# An antibody Fv at the surface of a bacterial cobaltochelatase

The starting design is an antibody Fv that sits across two helical segments and the adjoining loops of a bacterial cobaltochelatase. The target sequence may represent a single domain of the protein.

Target: MPFTIISPTPGPTTKELILELILTHPEGITVKSLSDRLNRPVSMINYCLKDLKNSNFIQAKLNPDHKQLIYYPVSSFTGIQYHSSIPLGK

Starting design: VH: EVQLVQSGAEVKKPGASVKVSCKASGYTYTMLIMHWVRQAPGQGLEWIGGIVRKSQVTFYRRKFQGRVTMTADTSTSTVYMELSSLRSEDTAVYYCARFDLDPGSLDYWGQGTLVTVSS VL: DVQVTQSPSSLSASVGDRVTITCRSSESVLGGNGKNYLSWYLHKPGKAPQLLIYEASNRASGVPDRFSGSGSGTDFTLTISSLQPEDFATYYCQQRQPGILTFGQGTKVEIK

A model of the two together, with the target as the first chain:
């Protein structure tokens, strides 16, 4: 197919958006939720998650009830005081 | 061309607070995480903390917890670091720097802001 | 807390000398992907720090090939193969854990 794809516009990468969502969801988040929230294919989400996990930013745990992986920040992030201090208008 | 421009030098008395700004230009407004690093006279580089710009999630080195506040204004591509209860040992040059997630390194640095704490 | 120790703290050298600086981290910086998350910076008074080496051995853009990095796990080395006048500076290694950056204490390279 002869479409030329223009390089991505300035903005966070999919991997950056995934990490931000995981950091703000210490209760855990699934591939499906990430795919839905970011409007990205599951295959792209899984690629980014594999890289983030291998880079030691996130960890995965199996939810035995639904046989799905749930992604969390690694414990070094949870040992840092996270403040969701969003000022009014931000 | 990525550029981080910091606010000018400050002179403060002990017990006061200082707020240093760091404005990004070029394609740096896509930067997710900004860090702050300082160097006191005769000392090495010391990491202070960082902020995830869009979500405002912050993470601080333990020794600064309770005295440092980092905020971001995405509409102006500016991050801020405020350090309170200043002491003479807080005299330093303060740098902002972009954290590049893929190599995990600080690839673009601001020019530095000298903060002098003296009575 | 992770400790990062550089050696030596300072050294004197002449233009043309080979210079070697070591960095030791108290915890492994090796990721599951086989990458070592250790960086080297150059810092001159009055200037911002400059990234030299990332992932232990990769030169940052514009860094001359006389700078090389090596090592894995906990022990790392920065080598300057032939010291130039502009290379007299303080060098820092920096290890990364998510949400935490730790710098070595620095190595000052001075003219002999």
């Amino acid at each position: 197919m002869p479409f030329t794809i223009i390089s991505p516009t300035p903005g966070p990468t999919t991997k950056e958006l995934i990490l931000e969502l995981i950091l703000t969801h210490p209760e855990g988040i699934t591939v499906k939720s990430l795919s839905d929230r970011l409007n990205r294919p599951v295959s792209m989400i899984n690629y980014c998650l594999k890289d983030l996990k291998n880079s030691n930013f996130i960890q995965a745990k199996l939810n035995p009830d639904h046989k799905q992986l749930i992604y969390y920040p690694v414990s070094s992030f949870t040992g840092i005081q996270y403040h969701s201090s969003i000022p009014l208008g931000k | 061309e990525v550029q981080l421009v910091q606010s000018g030098a400050e002179v403060k008395k002990p017990g006061a607070s200082v707020k240093v700004s760091c404005k990004a230009s070029g394609y740096t407004y896509t930067m997710l995480i900004m860090h702050w690093v300082r160097q006191a006279p005769g000392q090495g580089l010391e990491w202070i903390g960082g902020i995830v710009r869009k979500s405002q999630v912050t993470f601080y080195r333990r020794k600064f917890q309770g005295r440092v506040t980092m905020t971001a204004d995405t509409s102006t591509s500016t991050v801020y670091m405020e350090l309170s209860s200043l002491r003479s040992e807080d005299t330093a040059v303060y740098y902002c720097a972009r954290f590049d997630l893929d190599p995990g390194s600080l690839d673009y640095w601001g020019q530095g802001t000298l903060v002098t704490v003296s009575s | 807390d992770v400790q990062v120790t550089q050696s030596p703290s300072s050294l004197s050298a002449s233009v043309g000398d080979r210079v070697t600086i070591t960095c030791r981290s108290s915890e492994s910086v090796l990721g599951g992907n086989g990458k070592n998350y250790l960086s080297w910076y150059l810092h001159k008074p009055g200037k911002a720090p400059q990234l030299l080496i990332y992932e232990a051995s990769n030169r940052a853009s514009g860094v001359p090939d006389r700078f090389s990095g090596s090592g894995s796990g906990t022990d790392f080395t920065l080598t300057i193969s032939s010291l130039q006048p502009e290379d007299f500076a303080t060098y820092y290694c920096q290890q990364r854990q998510p949400g935490i950056l730790t710098f070595g204490q620095g190595t000052k390279v001075e003219i002999k």

Residues are numbered sequentially along each chain, not by an antibody convention. VH covers the target helix bearing Lys15, Glu16, Leu19 and Glu20, and extends to the loop around Ile80. VL meets target Asn54 and Ser55, and both chains converge on target Phe57.

The structures are computed, and every gain, loss or lack of change is likewise a computational estimate rather than a measurement. Each mutant is made from the current lead, the best design so far, and compared with it.

## The Glu20 and Asn54 sides of the site

VH K54N shortens a CDR-H2 lysine that rests against target Glu20. Predicted binding is improved, and the mutant becomes the current lead. VH Asn54 only grazes target Pro12 and Glu20, so the contacts do not explain the gain, although a shorter side chain may be easier to accommodate here.

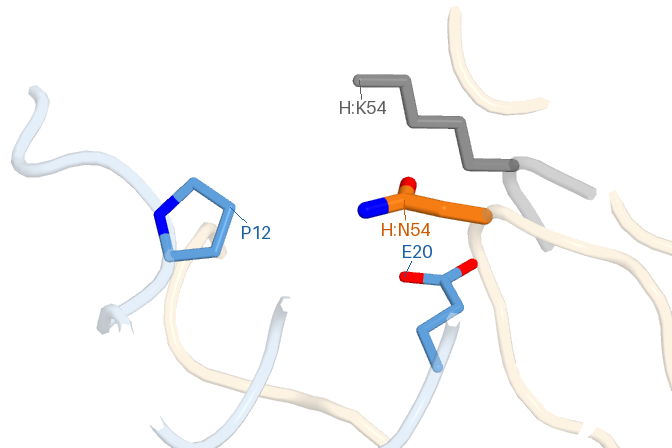
VH K54N near target Pro12 and Glu20, with the old side chain in gray, the new one in orange and target residues in blue. Throughout, dashed lines are the polar contacts of just the one model drawn; the text counts only contacts that most of the models share.

In the current lead, VL Asn33 of CDR-L1 lies against target Asn54 and hydrogen-bonds to Ser55. VL N33L substitutes a nonpolar side chain of similar size. The mutant is expected to be a much weaker binder and is set aside. It cannot be placed reliably on the target, so its contacts are unknown; a plausible cause is that leucine cannot replace the amide's hydrogen bonding at this polar patch.

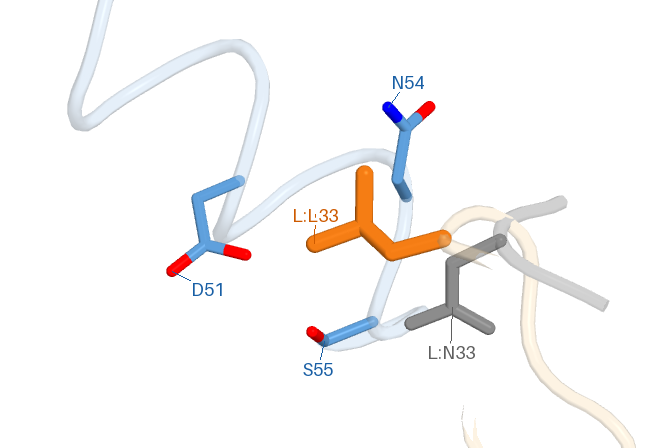
VL N33L with target Asp51, Asn54 and Ser55.

VH D100Y puts an aromatic ring in place of a CDR-H3 aspartate that has no consistent target contact. Predicted binding is unchanged, and the aspartate stays. The tyrosine merely brushes target Glu16, probably burying too little surface to matter.

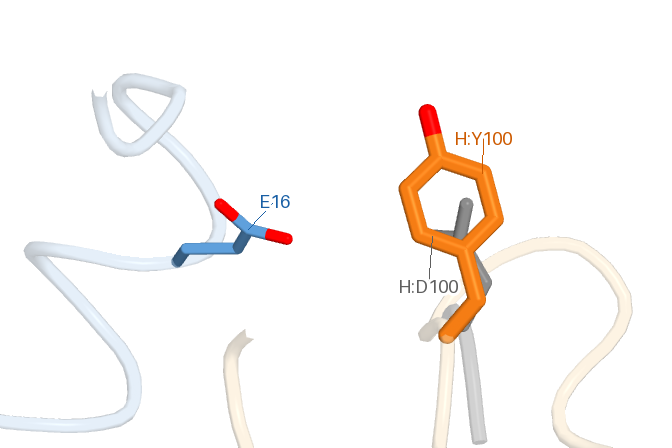
VH D100Y beside target Glu16.

VH Ser55 in CDR-H2 nestles against target Glu20, hydrogen-bonding through both backbone and side chain. The mutation VH S55E is expected to leave affinity about the same and is not kept. The Fv shifts: VH Glu55 and Gln56 form backbone hydrogen bonds with target His83, and VH Arg53 forms a salt bridge with target Glu20. These bonds may offset the loss of the serine's interactions and of some packing by VH Tyr29, VH Val52 and VL Pro98.

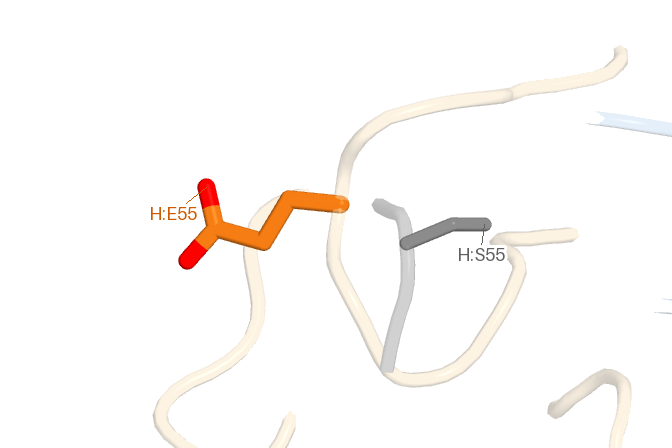
VH S55E, with the previous binder superimposed on the new pose.

VH Y29R replaces a CDR-H1 tyrosine lying over target Pro10 and Gly11. No appreciable change in binding is predicted, so the tyrosine is retained. Arginine still meets target Gly11, suggesting that its long side chain can stand in for the ring.

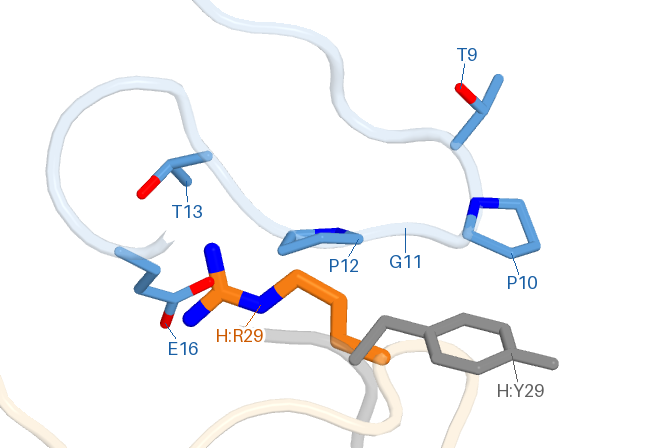
VH Y29R near target Pro10, Gly11 and Pro12.

VL Arg96 in CDR-L3 hydrogen-bonds to the backbone of target Ser55 and leans on Phe57. Shortening it with VL R96N is expected to reduce affinity, and the current lead keeps arginine. Asparagine loses the hydrogen bond and scarcely reaches target Phe57. A polar group apparently needs sufficient length to be useful here.

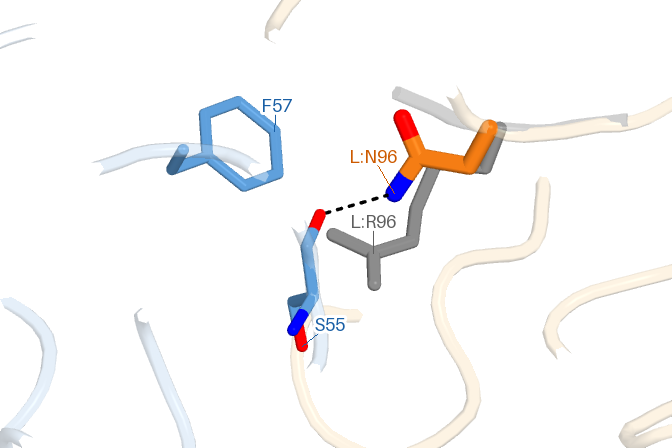
VL R96N with target Ser55 and Phe57, the previous binder superimposed on the new pose.

## CDR-H1 and the Glu16 helix

VH I33F enlarges an isoleucine that makes no sustained contact with the target. The mutation is expected to enhance affinity and is carried forward. VH Phe33 presses against target Glu16 and Leu19, while neighboring VH Leu32 gains contact with target Pro12. The ring probably spans a gap that isoleucine leaves open, covering nonpolar surface on the helix.

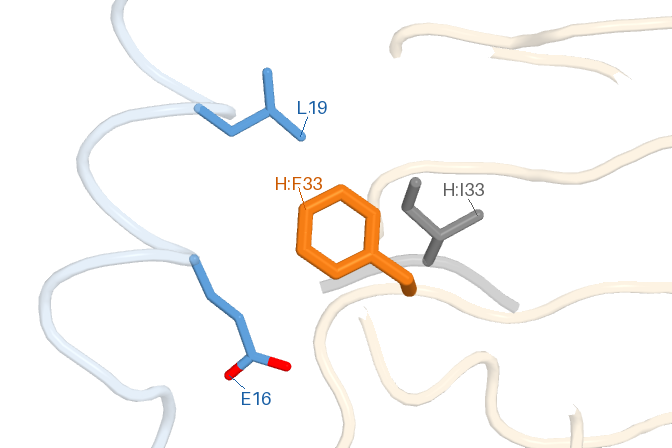
VH I33F with target Glu16 and Leu19, the previous binder superimposed on the new pose.

VH L32H changes that neighboring leucine, which now touches target Pro12, Glu16 and Glu20. Predicted binding is sharply reduced, and leucine stays. Histidine finds no stable contact, and the Fv moves. Although VH Val57 picks up target Leu23, VH Phe33 loses target Glu16 and VH Ser55 loses a hydrogen bond to target Glu20. Leucine seems to seat the loops in a way that the flat, more polar imidazole cannot.

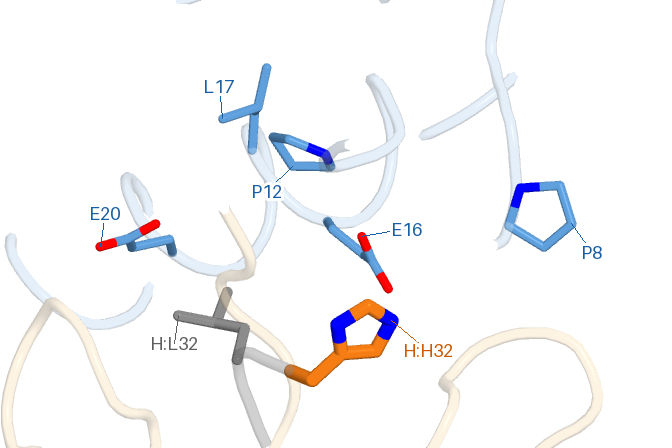
VH L32H among target Pro12, Glu16, Leu17 and Glu20.

## Phe57 and the loop around Ile80

VH T58N alters a CDR-H2 threonine in glancing contact with target Ile80, Gln81 and His83. It is expected neither to help nor to hurt and is not adopted. Asparagine is similarly peripheral, skimming target Gly79 and Ile80. Elsewhere, VL Asn33 gains a hydrogen bond to target Asp51 while VL Tyr37 loses its bond to target Ser55, perhaps an even exchange.

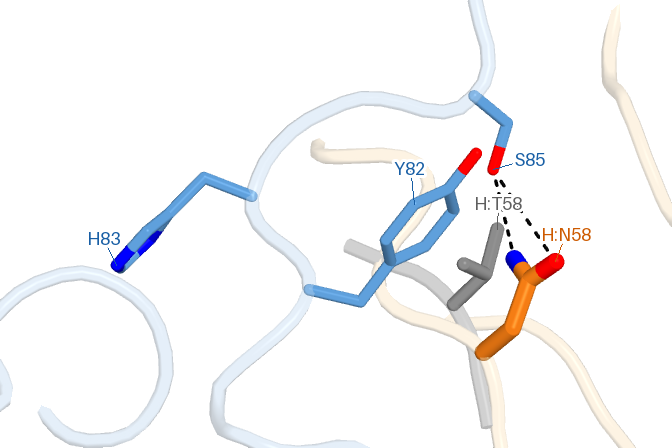
VH T58N near target Tyr82, His83 and Ser85.

VL G99L adds a side chain where a CDR-L3 glycine only just reaches target Phe77. This mutant is expected to be a stronger binder and takes over as the current lead. Leucine fits against target Phe57 and Phe77, and burial of these aromatic surfaces is the likely benefit. VH Gln65 also gains packing against target Gln81, while VL Pro98 gives up target Asn56.

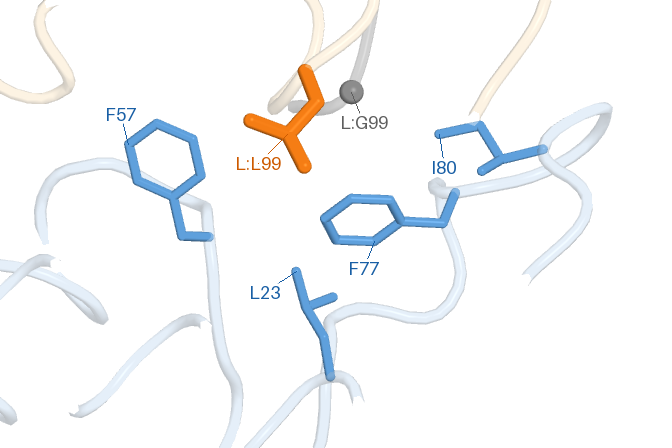
VL G99L with target Leu23, Phe57, Phe77 and Ile80.

VH G104S replaces another glycine, this one in CDR-H3 and without a regular partner on the target. Predicted binding holds level, and glycine remains. Serine makes only slight contact with target Phe57 and is presumably too small and polar to cover the ring.

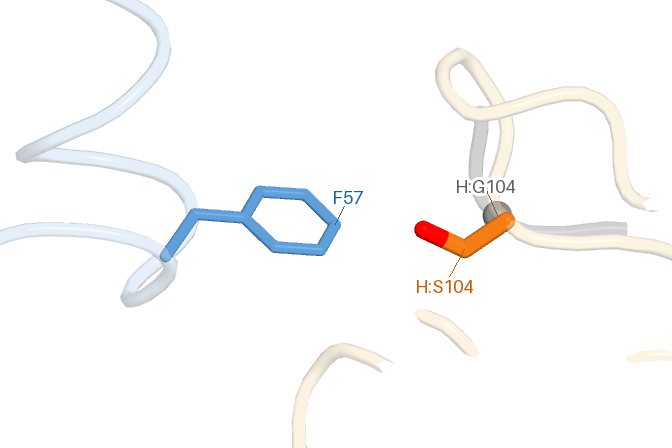
VH G104S beside target Phe57.

A double mutant combines VH P103R with VL I100S. The CDR-H3 proline has no persistent target contact, whereas the CDR-L3 isoleucine rests on target Ile80. Predicted binding is improved, and both mutations enter the current lead. VH Arg103 does not engage the target either, and VL Ser100 only grazes target Thr78. Elsewhere, VH Thr58 gains a backbone-to-backbone hydrogen bond with target Gln81 as VH Gln65 loses its packing there, and VH Asp100 no longer lies near the like-charged target Glu16. The benefit may therefore be indirect, and it cannot be assigned to either mutation alone.

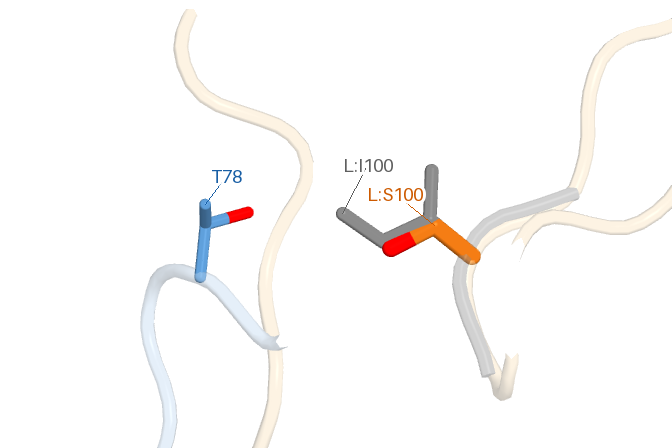
VL I100S with target Thr78, the previous binder superimposed on the new pose.

## The helix face and the rim

VH V52R places a long, positive side chain where a CDR-H2 valine abuts target Glu20. The mutation is expected to hurt considerably and is dropped. Arginine forms a salt bridge with target Glu20 and reaches Leu19 and Leu23, but the Fv is displaced. VH Leu32 loses target Glu20, VH Phe33 loses target Leu19, and the backbone bond between VH Thr58 and target Gln81 disappears. Accommodating the extra bulk appears to cost more than the charge pair returns.

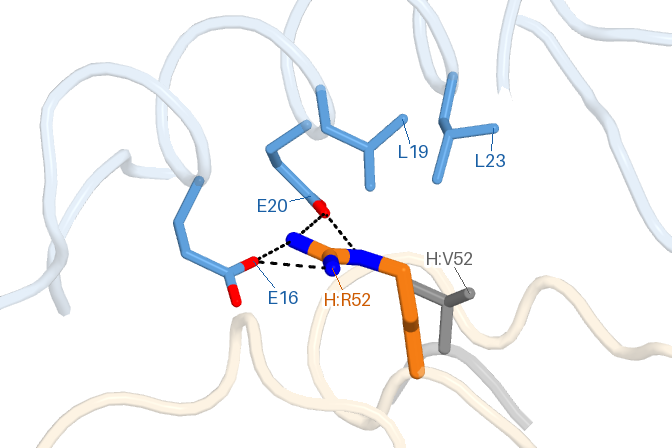
VH V52R with target Glu16, Leu19, Glu20 and Leu23, the previous binder superimposed on the new pose.

VH Y108T removes a CDR-H3 ring that has no lasting contact with the target. Predicted affinity is essentially unchanged, so the current lead stands. Threonine is equally uninvolved, and a new salt bridge between VH Arg98 and target Glu16 brings no evident net gain.

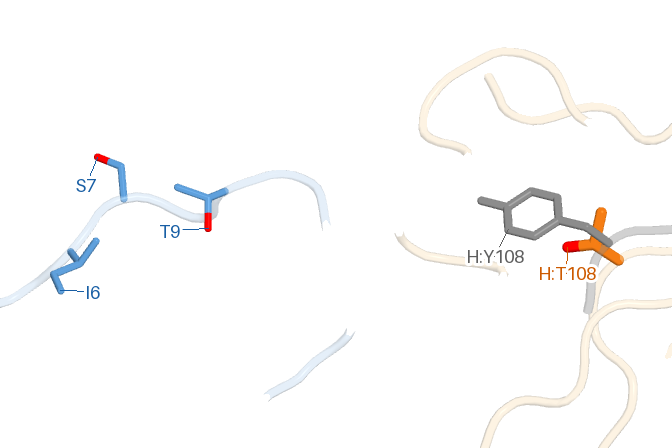
VH Y108T with target Ile6, Ser7 and Thr9.

VH D102K and VL G31T are introduced together. The CDR-H3 aspartate forms a salt bridge with target Lys15 but also lies near the like-charged Asp51; the CDR-L1 glycine lightly touches target Asn54 and Asn56. The pair leaves predicted binding unchanged, and neither is kept. VH Lys102 loses the salt bridge and only brushes target Lys15. VL Thr31 hydrogen-bonds to the backbone of target Asn54 and contacts Ser55 and Asn56, while VL Asn33 gains a hydrogen bond to target Ser55. Gains and losses may cancel, but the separate effects are unknown.

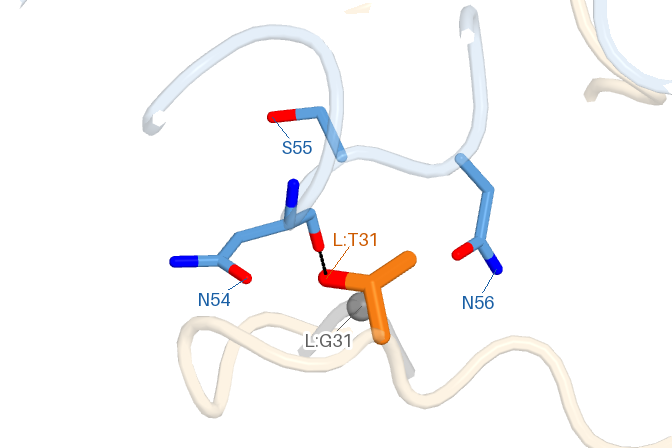
VL G31T with target Asn54, Ser55 and Asn56.

VH T30S and VH T58S each remove a methyl group, from a threonine resting on target Pro12 and from one whose backbone bonds to target Gln81, respectively. The mutant is expected to bind about as well as the current lead and does not replace it. VH Ser30 skims target Gly11 and Glu16, and VH Ser58 skims target Ile80, Gln81 and His83. The lost interactions may contribute little.

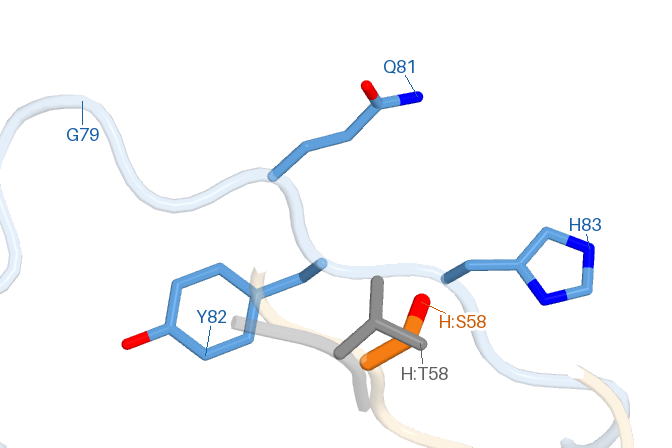
VH T58S with target Gly79, Gln81, Tyr82 and His83.

## The interface as a whole

The best design in the series carries VH I33F, K54N and P103R together with VL G99L and I100S. Its predicted binding is greatly improved over the start, although the modeled interface is only moderately certain.

Final design: VH: EVQLVQSGAEVKKPGASVKVSCKASGYTYTMLFMHWVRQAPGQGLEWIGGIVRNSQVTFYRRKFQGRVTMTADTSTSTVYMELSSLRSEDTAVYYCARFDLDRGSLDYWGQGTLVTVSS VL: DVQVTQSPSSLSASVGDRVTITCRSSESVLGGNGKNYLSWYLHKPGKAPQLLIYEASNRASGVPDRFSGSGSGTDFTLTISSLQPEDFATYYCQQRQPLSLTFGQGTKVEIK

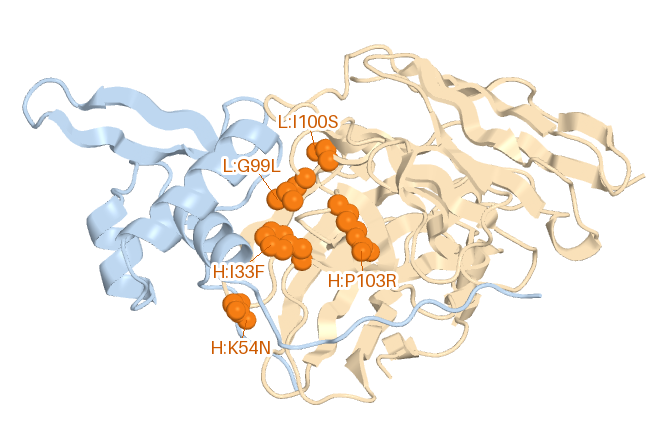
The final complex, with the target in pale blue, the Fv in pale orange and side chains that differ from the start as orange spheres.

Along the target helix from Lys15 to Glu20, the predictions favor fitted nonpolar side chains despite the charged surface: leucine at VH 32, phenylalanine at VH 33 and compact valine at VH 52. Nearby, asparagine is preferred to lysine at VH 54. Target Phe57 and Phe77 favor hydrophobic cover from VL Leu99, alongside VL Pro98, VH Phe99 and VH Leu101, whose contacts are modeled but not tested by mutation. Around target Asn54 and Ser55, the preference is for hydrogen-bonding side chains of suitable reach, namely VL Asn33 and Arg96. VH Arg103 and VL Ser100 are supported only as a pair.

The predictions argue against histidine at VH 32, leucine at VL 33, a short amide at VL 96 and bulky arginine at VH 52. They tolerate many changes at the rim, but favor new contacts that leave the central packing in place.